Student: Which surface of the target does this antibody Fv cover? The target is dihydrodipicolinate synthase from Enterobacteriaceae, possibly just one domain of it.

Target sequence: MLTAFRGIFPPVPTIVDAQGKLDKAGMARMIDHVLENGANGMLILGSGGEFSQFSSQQRKEIAAFCLSHVDGKVPVLVGIACAGTAETIDLGHHAQEHGADGECS

Starting antibody: VH: QVQLVESGGGVVQPGRSLRLSCAASGFTFSDVDMHWVRQAPGKGLEWVAVIDYDGSRKYSVDSVKGRFTISRDNSKNTLFLQMNSLRAEDTAVYYCAKASDRYGYFYGMDVWGQGTTVTVSS VL: QSVLTQPPSVSAAPGQKVTISCSGSSSNTGFDDFSWYQQLPGTAPKLLIYDNSKRPSGIPDRFSGSKSGTSTTLGITGLQTGDEADYYCGTVGDNFKTRVFGGGTKLTVL

The predicted pose of the binder on its target:
Amino acid sequence: MLTAFRGIFPPVPTIVDAQGKLDKAGMARMIDHVLENGANGMLILGSGGEFSQFSSQQRKEIAAFCLSHVDGKVPVLVGIACAGTAETIDLGHHAQEHGADGECS
Amino acid sequence: QVQLVESGGGVVQPGRSLRLSCAASGFTFSDVDMHWVRQAPGKGLEWVAVIDYDGSRKYSVDSVKGRFTISRDNSKNTLFLQMNSLRAEDTAVYYCAKASDRYGYFYGMDVWGQGTTVTVSS
Amino acid sequence: QSVLTQPPSVSAAPGQKVTISCSGSSSNTGFDDFSWYQQLPGTAPKLLIYDNSKRPSGIPDRFSGSKSGTSTTLGITGLQTGDEADYYCGTVGDNFKTRVFGGGTKLTVL
Repeated sequence: MLTAFRGIFPPVPTIVDAQGKLDKAGMARMIDHVLENGANGMLILGSGGEFSQFSSQQRKEIAAFCLSHVDGKVPVLVGIACAGTAETIDLGHHAQEHGADGECS
Repeated sequence: QVQLVESGGGVVQPGRSLRLSCAASGFTFSDVDMHWVRQAPGKGLEWVAVIDYDGSRKYSVDSVKGRFTISRDNSKNTLFLQMNSLRAEDTAVYYCAKASDRYGYFYGMDVWGQGTTVTVSS
Repeated sequence: QSVLTQPPSVSAAPGQKVTISCSGSSSNTGFDDFSWYQQLPGTAPKLLIYDNSKRPSGIPDRFSGSKSGTSTTLGITGLQTGDEADYYCGTVGDNFKTRVFGGGTKLTVL
């Protein structure tokens, strides 16, 4: 849950390899870059195109990885926009279980 | 060269405590998650515990929760396992193992120490 | 507790190929990223395969890994007597921090 934040949460792009799979090393470097530039939080999977780019399972994997890498250093919002309500609820529950501070769609 | 050296093993009676140490060298210790893995005589590998690169998060196998505590001192490049309330089933060789650094991300444990033996017997 | 199931033993002659299977249960909450370890008698385990199919520097290409669903297979070609060891599969668990090992497979080279 967000208890307090200042400023806008910068959206963080999802870094993928040539096959469209999560690039864990590149993603970690991107997250660290955002943190080093003084971000007070971040939004992952918040791009409108990302819900059609990744399967529900891929989005869970990306969210769990990013949340683990941020490790609570700043609040993290997870984009959960989906075509269906049940899928959206499932992604939101998964994000909460992995320590997301909020969800957005 | 990357190296991990365990110490602190020994023979103790049930209910007693031991503290294991693992000295690390040849890499940036504070970039790397660290694990303890044990192997009972004649048995397979059992993962025991992990600690994050900065010590902020710790996880352990259920059979040791509340009894074992993993910790690290990044200023001394040292990993620890405090083992309390030891039981006969904790008898094993205990290995420390290195995960990837923050930017190498893979889920294998790429460097292992030679192990230190803990024997819990009456 | 997550379970990775391996055959307890396999055997083959020098020069032959062997595969060692490792079957997971239903998908867990982490990645299904498998690793393989070799443990020669009296020694510490050594990483052979990570991220399903990648080899660390110094591991020869006669060791290979593959993934199919929740299962992984280690392949060893050109078997040598020095390959006689215990082999463990491993995977990552919840939150990408915990680990699970298979029960181990003893390879005998006859």

Tutor: It covers a mostly helical surface, with target K24, A28, R29 and D32 on one stretch and target A64, F65, S68 and H69 on another. All structures and outcomes here are computed predictions, not measured results. Numbering runs sequentially along each chain, rather than by an antibody scheme.

At the start, heavy-chain Y103 in CDR-H3 lies against target A28, R29 and D32 and hydrogen-bonds to that aspartate. Heavy-chain Y105 rests on target F65 and hydrogen-bonds to target H69. Light-chain D33 forms a salt bridge with target K24, light-chain N95 has a backbone hydrogen bond to target S68, and light-chain F96 covers target A64 and F65.

Student: How does light-chain G30→D, in CDR-L1, fare?

Tutor: It is strongly disfavored by the calculation. The glycine has no consistent contact with the target, and the mutant cannot be placed reliably, so contacts do not explain the loss. Adding a charged side chain might alter the shapes this loop can take in the starting sequence. The starting design remains the template, the best design so far, on which each mutant is built and against which it is judged.

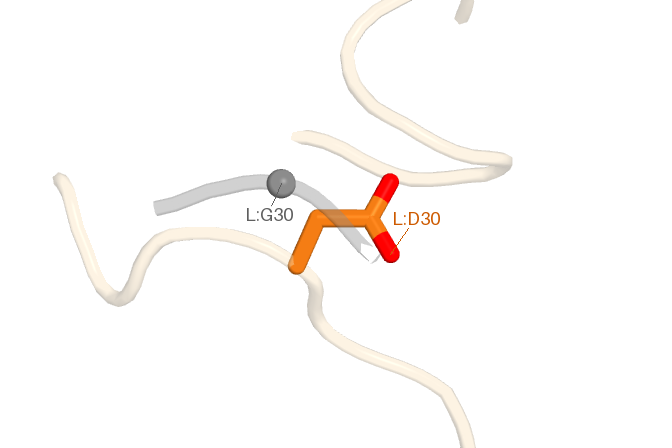
Light-chain G30→D has no target residue near enough to draw; close-ups show old side chains in gray, new ones in orange and target residues in blue. Throughout, dashed lines are the polar contacts of just the one model drawn; the description keeps to bonds found in a majority of the models.

Student: What about light-chain F31→I/D32→L, in the same loop?

Tutor: This mutant comes out ahead in the prediction and becomes the template. Neither original residue holds a steady contact. Now light-chain I31 nestles against target L22 and E61 and makes a backbone hydrogen bond to target K24, while light-chain L32 remains without a regular partner.

The antibody also shifts, gaining backbone hydrogen bonds from light-chain S27 to target Q57 and from light-chain T29 and G30 to target E61. A smaller branched side chain, or the removal of a negative charge, may let the loop settle closer. The mutations arrive together, so neither can take the credit alone.

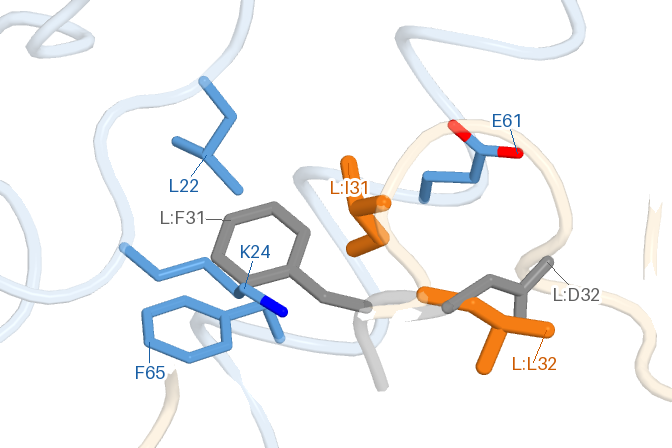
Light-chain F31→I/D32→L is shown with target L22, K24, E61 and F65.

Student: What happens with heavy-chain R57→A/Y103→F plus light-chain F96→R?

Tutor: It is far inferior by the score. In the template, heavy-chain R57 in CDR-H2 forms a salt bridge with target D32 and hydrogen-bonds to both backbone and side chain of target H69. Alanine cannot supply those side-chain bonds. Phenylalanine lacks the hydroxyl that heavy-chain Y103 offers target D32, and arginine replaces the CDR-L3 ring lying on target A64, F65 and S68 with a charge. Any of these could hurt, but the mutant has no dependable modelled arrangement to inspect.

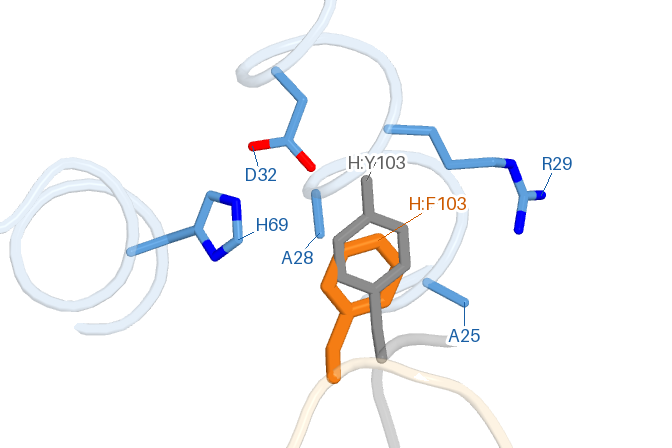
Heavy-chain Y103→F appears beside target A25, A28, R29, D32 and H69.

Student: And heavy-chain Y103→M/Y105→P with light-chain N28→Q?

Tutor: That combination is computed to be highly unfavorable. The two CDR-H3 tyrosines provide ring contacts and hydrogen bonds to target D32 and H69, whereas light-chain N28 in CDR-L1 only grazes target E61 and A64. Where the mutant sits is uncertain. Losing both rings and hydroxyls is a plausible cause, and proline could also constrain the loop.

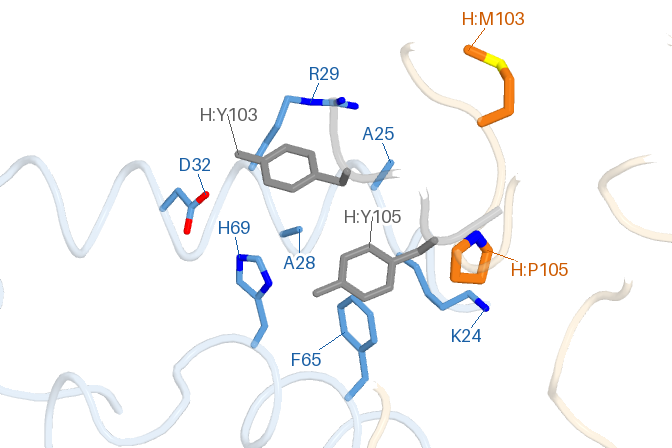
Heavy-chain Y103→M/Y105→P is drawn with target residues including K24, D32, F65 and H69.

Student: How does heavy-chain R57→G/F106→W compare?

Tutor: It falls far behind in the prediction. Glycine removes the side chain linking target D32 and H69, and tryptophan enlarges a CDR-H3 ring that lies against target D23, K24 and A25. No convincing placement emerges, so lost polar bonds and crowding are only possible explanations.

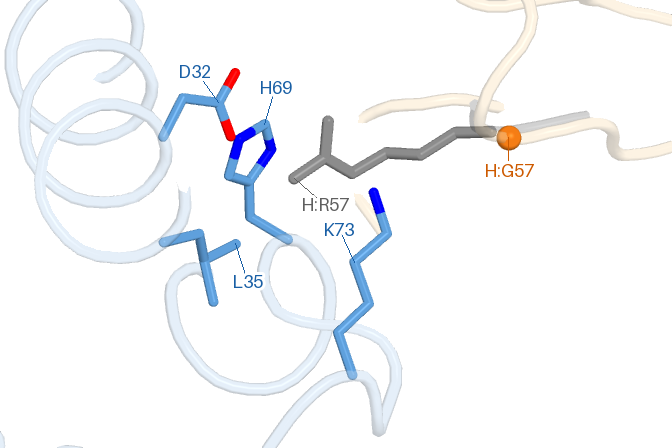
Heavy-chain R57→G is shown near target D32, L35, H69 and K73.

Student: What comes of heavy-chain F106→K with light-chain N95→Q?

Tutor: The calculation heavily disfavors it. A flexible, charged side chain replaces the ring next to target K24, where it might be repelled. In CDR-L3, light-chain N95 bonds to target S68 through its backbone, which glutamine could in principle preserve. The mutant's position is too uncertain to tell whether it does.

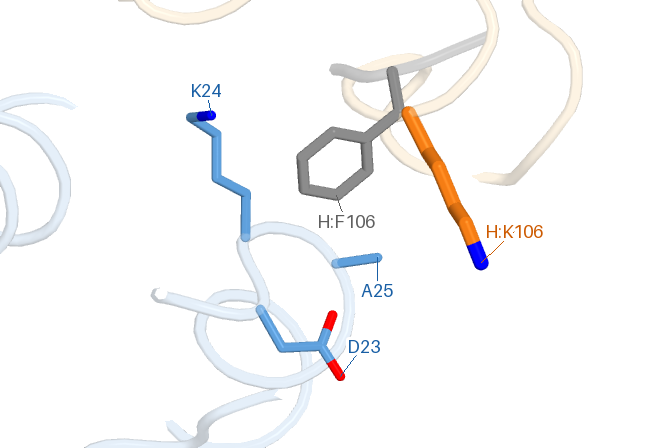
Heavy-chain F106→K appears with target D23, K24 and A25.

Student: What does light-chain D33→E do in CDR-L1?

Tutor: It is about level by the score, so the template keeps aspartate. Both acids form the salt bridge with target K24, suggesting that this pairing tolerates an extra methylene. Heavy-chain Y105 loses its contact with that lysine, with no evident net cost.

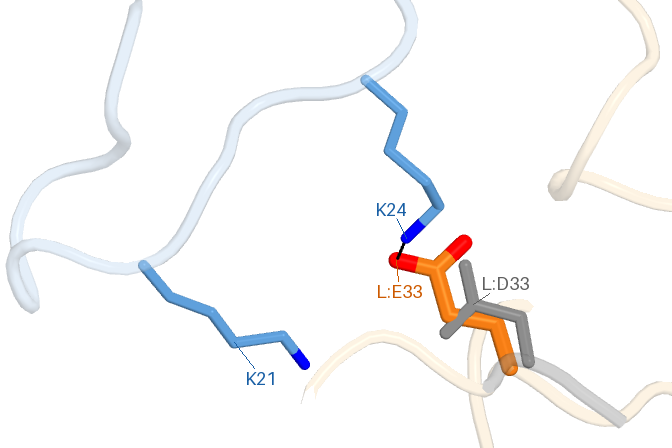
Light-chain D33→E is drawn alongside target K21 and K24.

Student: And heavy-chain F106→Y?

Tutor: This mutation is favored by the calculation and joins the template. Phenylalanine touches target D23, K24 and A25, while tyrosine keeps only the contact with K24, so the contacts do not account for the gain. A ring with a polar tip may suit these charged surroundings, although no new hydrogen bond appears in this comparison.

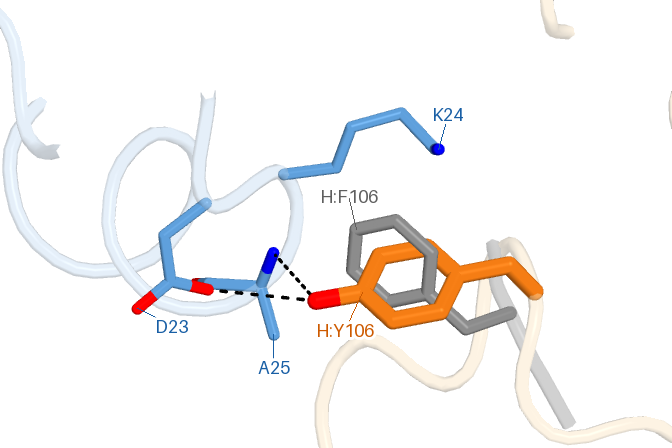
Heavy-chain F106→Y is shown beside target D23, K24 and A25.

Student: What is the effect of light-chain S53→N, in CDR-L2?

Tutor: The prediction is essentially unchanged. Neither small polar residue engages the target consistently, which fits a neutral result. The template retains serine.

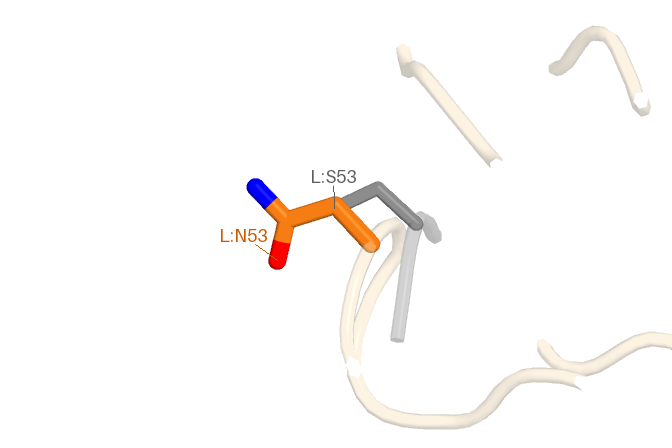
Light-chain S53→N is shown with no target residue within drawing range.

Student: How about heavy-chain Y105→W with light-chain L32→Y/N52→D?

Tutor: By the score, this mutant is greatly inferior. Heavy-chain Y105 touches target F65 and hydrogen-bonds to target H69, but tryptophan finds no lasting contact. Light-chain position 32 has none before or after. In CDR-L2, light-chain D52 and its neighbor D51 both gain salt bridges with target K21.

Meanwhile, hydrogen bonds disappear between heavy-chain Y59 and target D71, light-chain S27 and target Q57, and light-chain T29 and target E61. The new charge pairs apparently cannot offset losses spread across the interface.

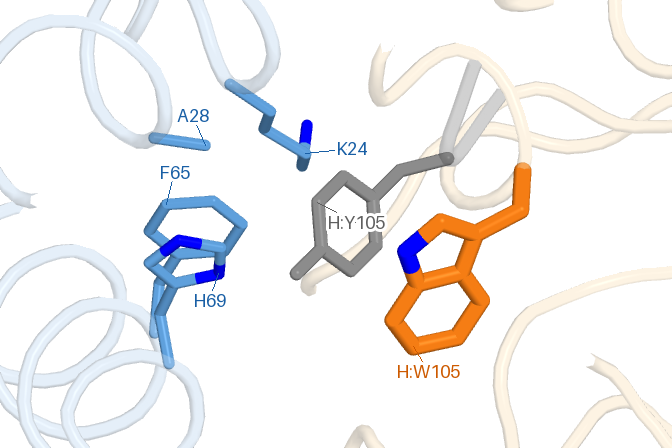
Heavy-chain Y105→W appears with target K24, A28, F65 and H69.

Student: Where does heavy-chain R57→N/Y103→W plus light-chain F96→M land?

Tutor: Far behind the template in the prediction. Asparagine is shorter than arginine and cannot form its salt bridge with target D32. Tryptophan adds bulk and lacks the tyrosine hydroxyl directed at that same aspartate, while methionine removes the flat ring over target A64 and F65. With three changes and no trustworthy geometry, the blame cannot be divided.

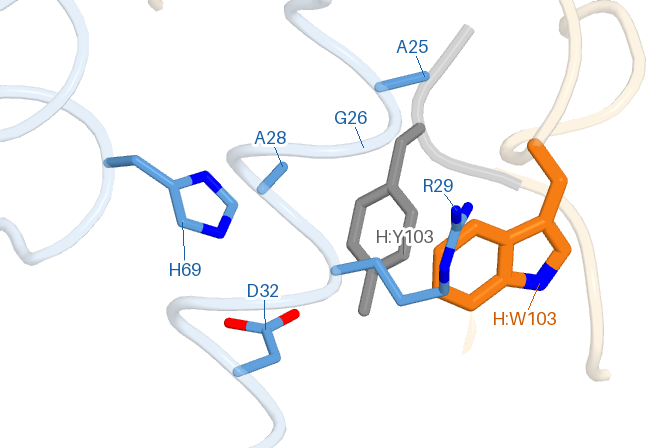
Heavy-chain Y103→W is drawn with target residues including A28, R29, D32 and H69.

Student: What about heavy-chain S56→D, in CDR-H2?

Tutor: It is computed to be roughly neutral and is not carried forward. Serine only brushes target K73, whereas aspartate forms a salt bridge with it. Charged groups give up favorable interactions with water when they pair, which may cancel the benefit here.

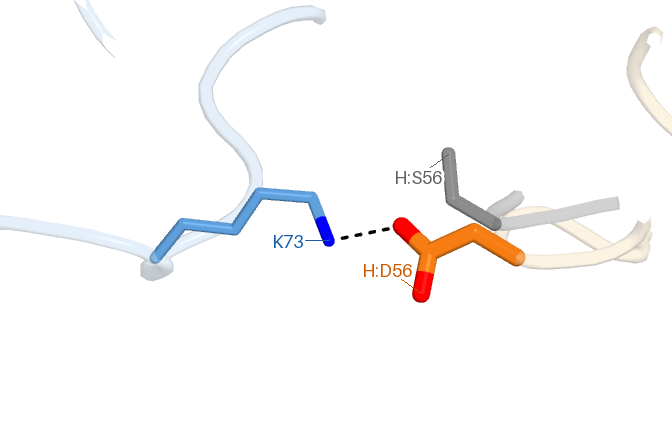
Heavy-chain S56→D is shown next to target K73.

Student: And its neighbor, with heavy-chain R57→L?

Tutor: The calculation disfavors it by a wide margin. Leucine cannot reproduce the salt bridge to target D32 or the hydrogen bonds to target H69, and the mutant has no well-defined placement. This single mutation isolates the position: arginine's reach and polar bonding appear valuable despite the like charge of target K73 nearby. That also fits the combinations containing alanine, glycine or asparagine here.

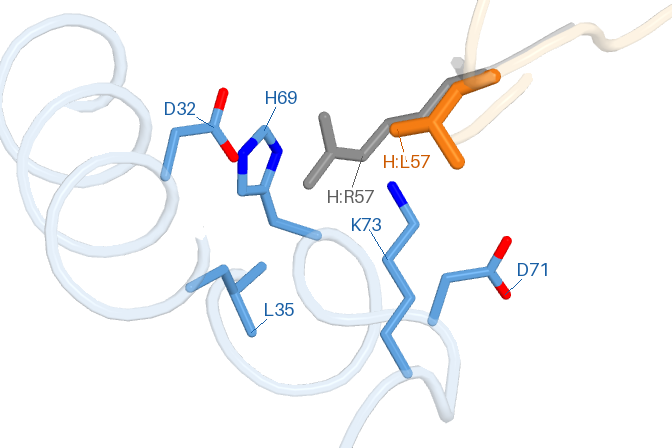
Heavy-chain R57→L appears among target D32, L35, H69, D71 and K73.

Student: How does light-chain F96→V turn out?

Tutor: It is computed to be very unfavorable. Phenylalanine covers target A64, F65 and S68. Valine touches target F65, S68 and H69 and adds a backbone hydrogen bond to S68, but the antibody shifts, and light-chain S27, T29 and G30 lose their backbone bonds to target Q57 and E61. The larger ring may hold the light chain in the orientation that CDR-L1 needs.

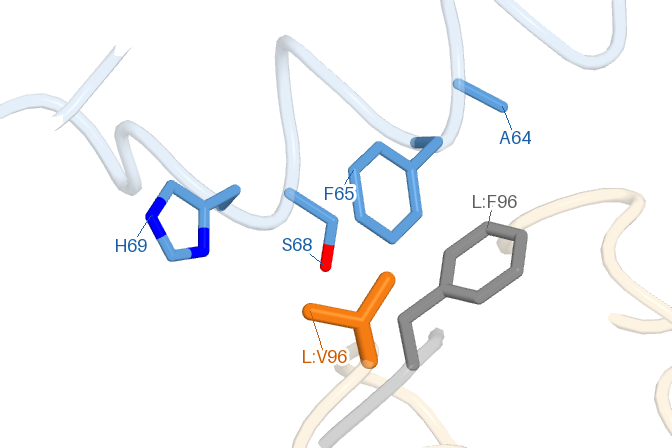
Light-chain F96→V is drawn with target A64, F65, S68 and H69.

Student: What happens with heavy-chain D110→E plus light-chain T29→S/S53→N?

Tutor: It is superior by the score, and all three mutations enter the template. Light-chain S29 keeps threonine's backbone hydrogen bond to target E61. Heavy-chain position 110, in CDR-H3, and light-chain position 53 have no stable target contact in either form, and heavy-chain Y59 loses its hydrogen bond to target D71. These contacts leave the improvement unexplained. Light-chain S53→N is neutral alone, which hints at the other changes or at their combination.

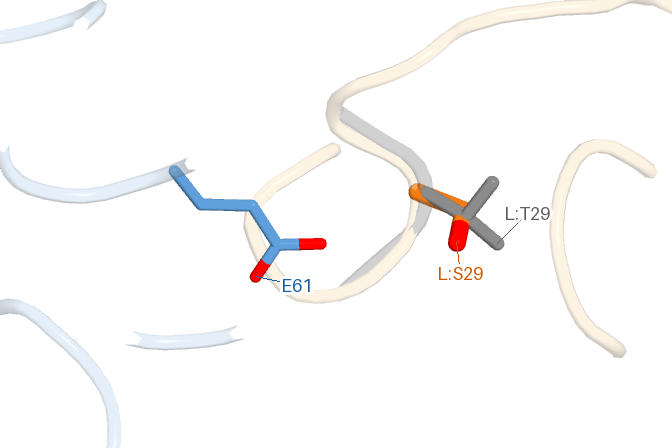
Light-chain T29→S is shown beside target E61.

Student: What about heavy-chain Y106→F/Y107→F, in CDR-H3?

Tutor: The pair comes out far behind in the prediction. In the current template, heavy-chain Y106 lies against target K24 and F65 and hydrogen-bonds to target H69. Heavy-chain Y107 rests on target K24 and A25 and hydrogen-bonds to their backbone. Neither phenylalanine maintains a target contact, suggesting that the hydroxyls help hold the rings in place. Tyrosine's earlier advantage at heavy-chain 106 agrees, but position 107 is not isolated.

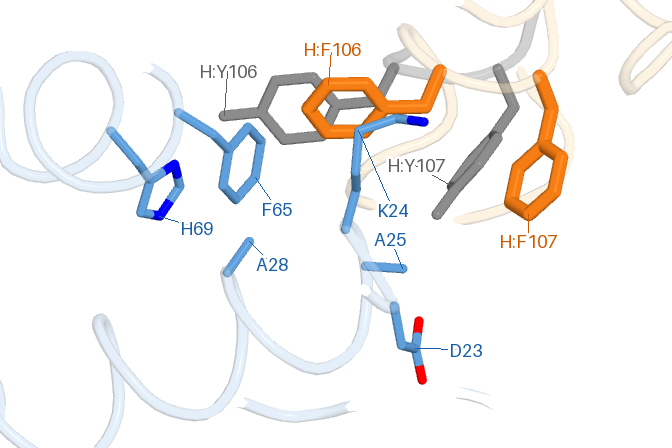
Heavy-chain Y106→F/Y107→F appears with target residues including K24, A25, F65 and H69.

Student: How does light-chain G30→D fare on this template?

Tutor: It roughly ties in the prediction, and glycine stays. Aspartate preserves the backbone hydrogen bond to target E61 while bringing a like charge close to it. Light-chain N28 gains a contact with that glutamate and light-chain I31 gains a backbone bond to it, perhaps offsetting the repulsion. The same mutation is strongly disfavored in the starting design, so its effect depends on the surrounding sequence.

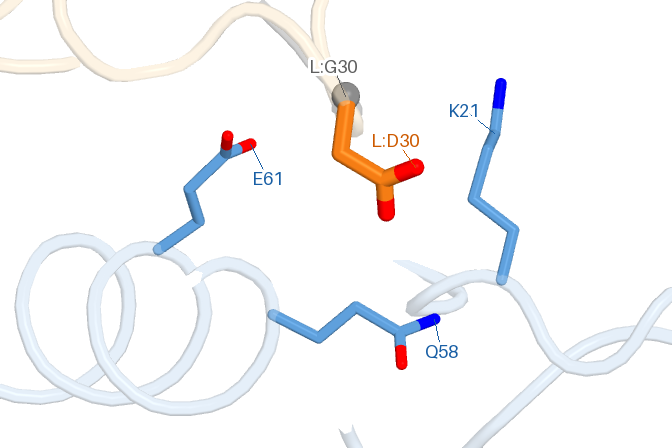
Light-chain G30→D is drawn with target K21, Q58 and E61.

Student: Which design is best overall?

Tutor: The one carrying heavy-chain F106→Y/D110→E and light-chain T29→S/F31→I/D32→L/S53→N. It comes out far ahead of the start in the prediction, although confidence in its modelled interface is only moderate.

Its sequence is: VH: QVQLVESGGGVVQPGRSLRLSCAASGFTFSDVDMHWVRQAPGKGLEWVAVIDYDGSRKYSVDSVKGRFTISRDNSKNTLFLQMNSLRAEDTAVYYCAKASDRYGYYYGMEVWGQGTTVTVSS VL: QSVLTQPPSVSAAPGQKVTISCSGSSSNSGILDFSWYQQLPGTAPKLLIYDNNKRPSGIPDRFSGSKSGTSTTLGITGLQTGDEADYYCGTVGDNFKTRVFGGGTKLTVL

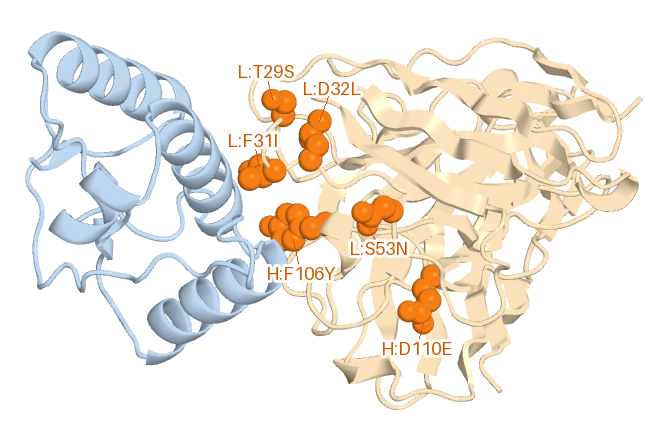
The whole final complex shows the target in pale blue and the antibody in pale orange, with side chains that differ from the start as orange spheres.

Student: So what does this target want from a binder?

Tutor: On the heavy chain, the predictions favor arginine at 57 and tyrosine at 103 around target D32 and H69, with the more direct evidence for the arginine. They also favor tyrosines at heavy-chain 106 and 107, pairing ring contacts near target K24 with hydrogen bonds.

On the light chain, they favor phenylalanine at 96 over target A64 and F65, and accept either acid at 33 opposite target K24. They prefer a CDR-L1 whose backbone reaches target Q57 and E61, as it does with the light-chain I31 and L32 pair. Light-chain N95 bonding to target S68 and light-chain K97 pairing with target D71 round out the modelled interface.

The calculations argue against giving up the arginine at heavy-chain 57, shrinking light-chain F96, or making combined changes that remove the contacting CDR-H3 tyrosines. Extra salt bridges to target K21 or K73 bring no predicted net gain in these mutants, so preserving the aromatic contacts and hydrogen bonds comes first.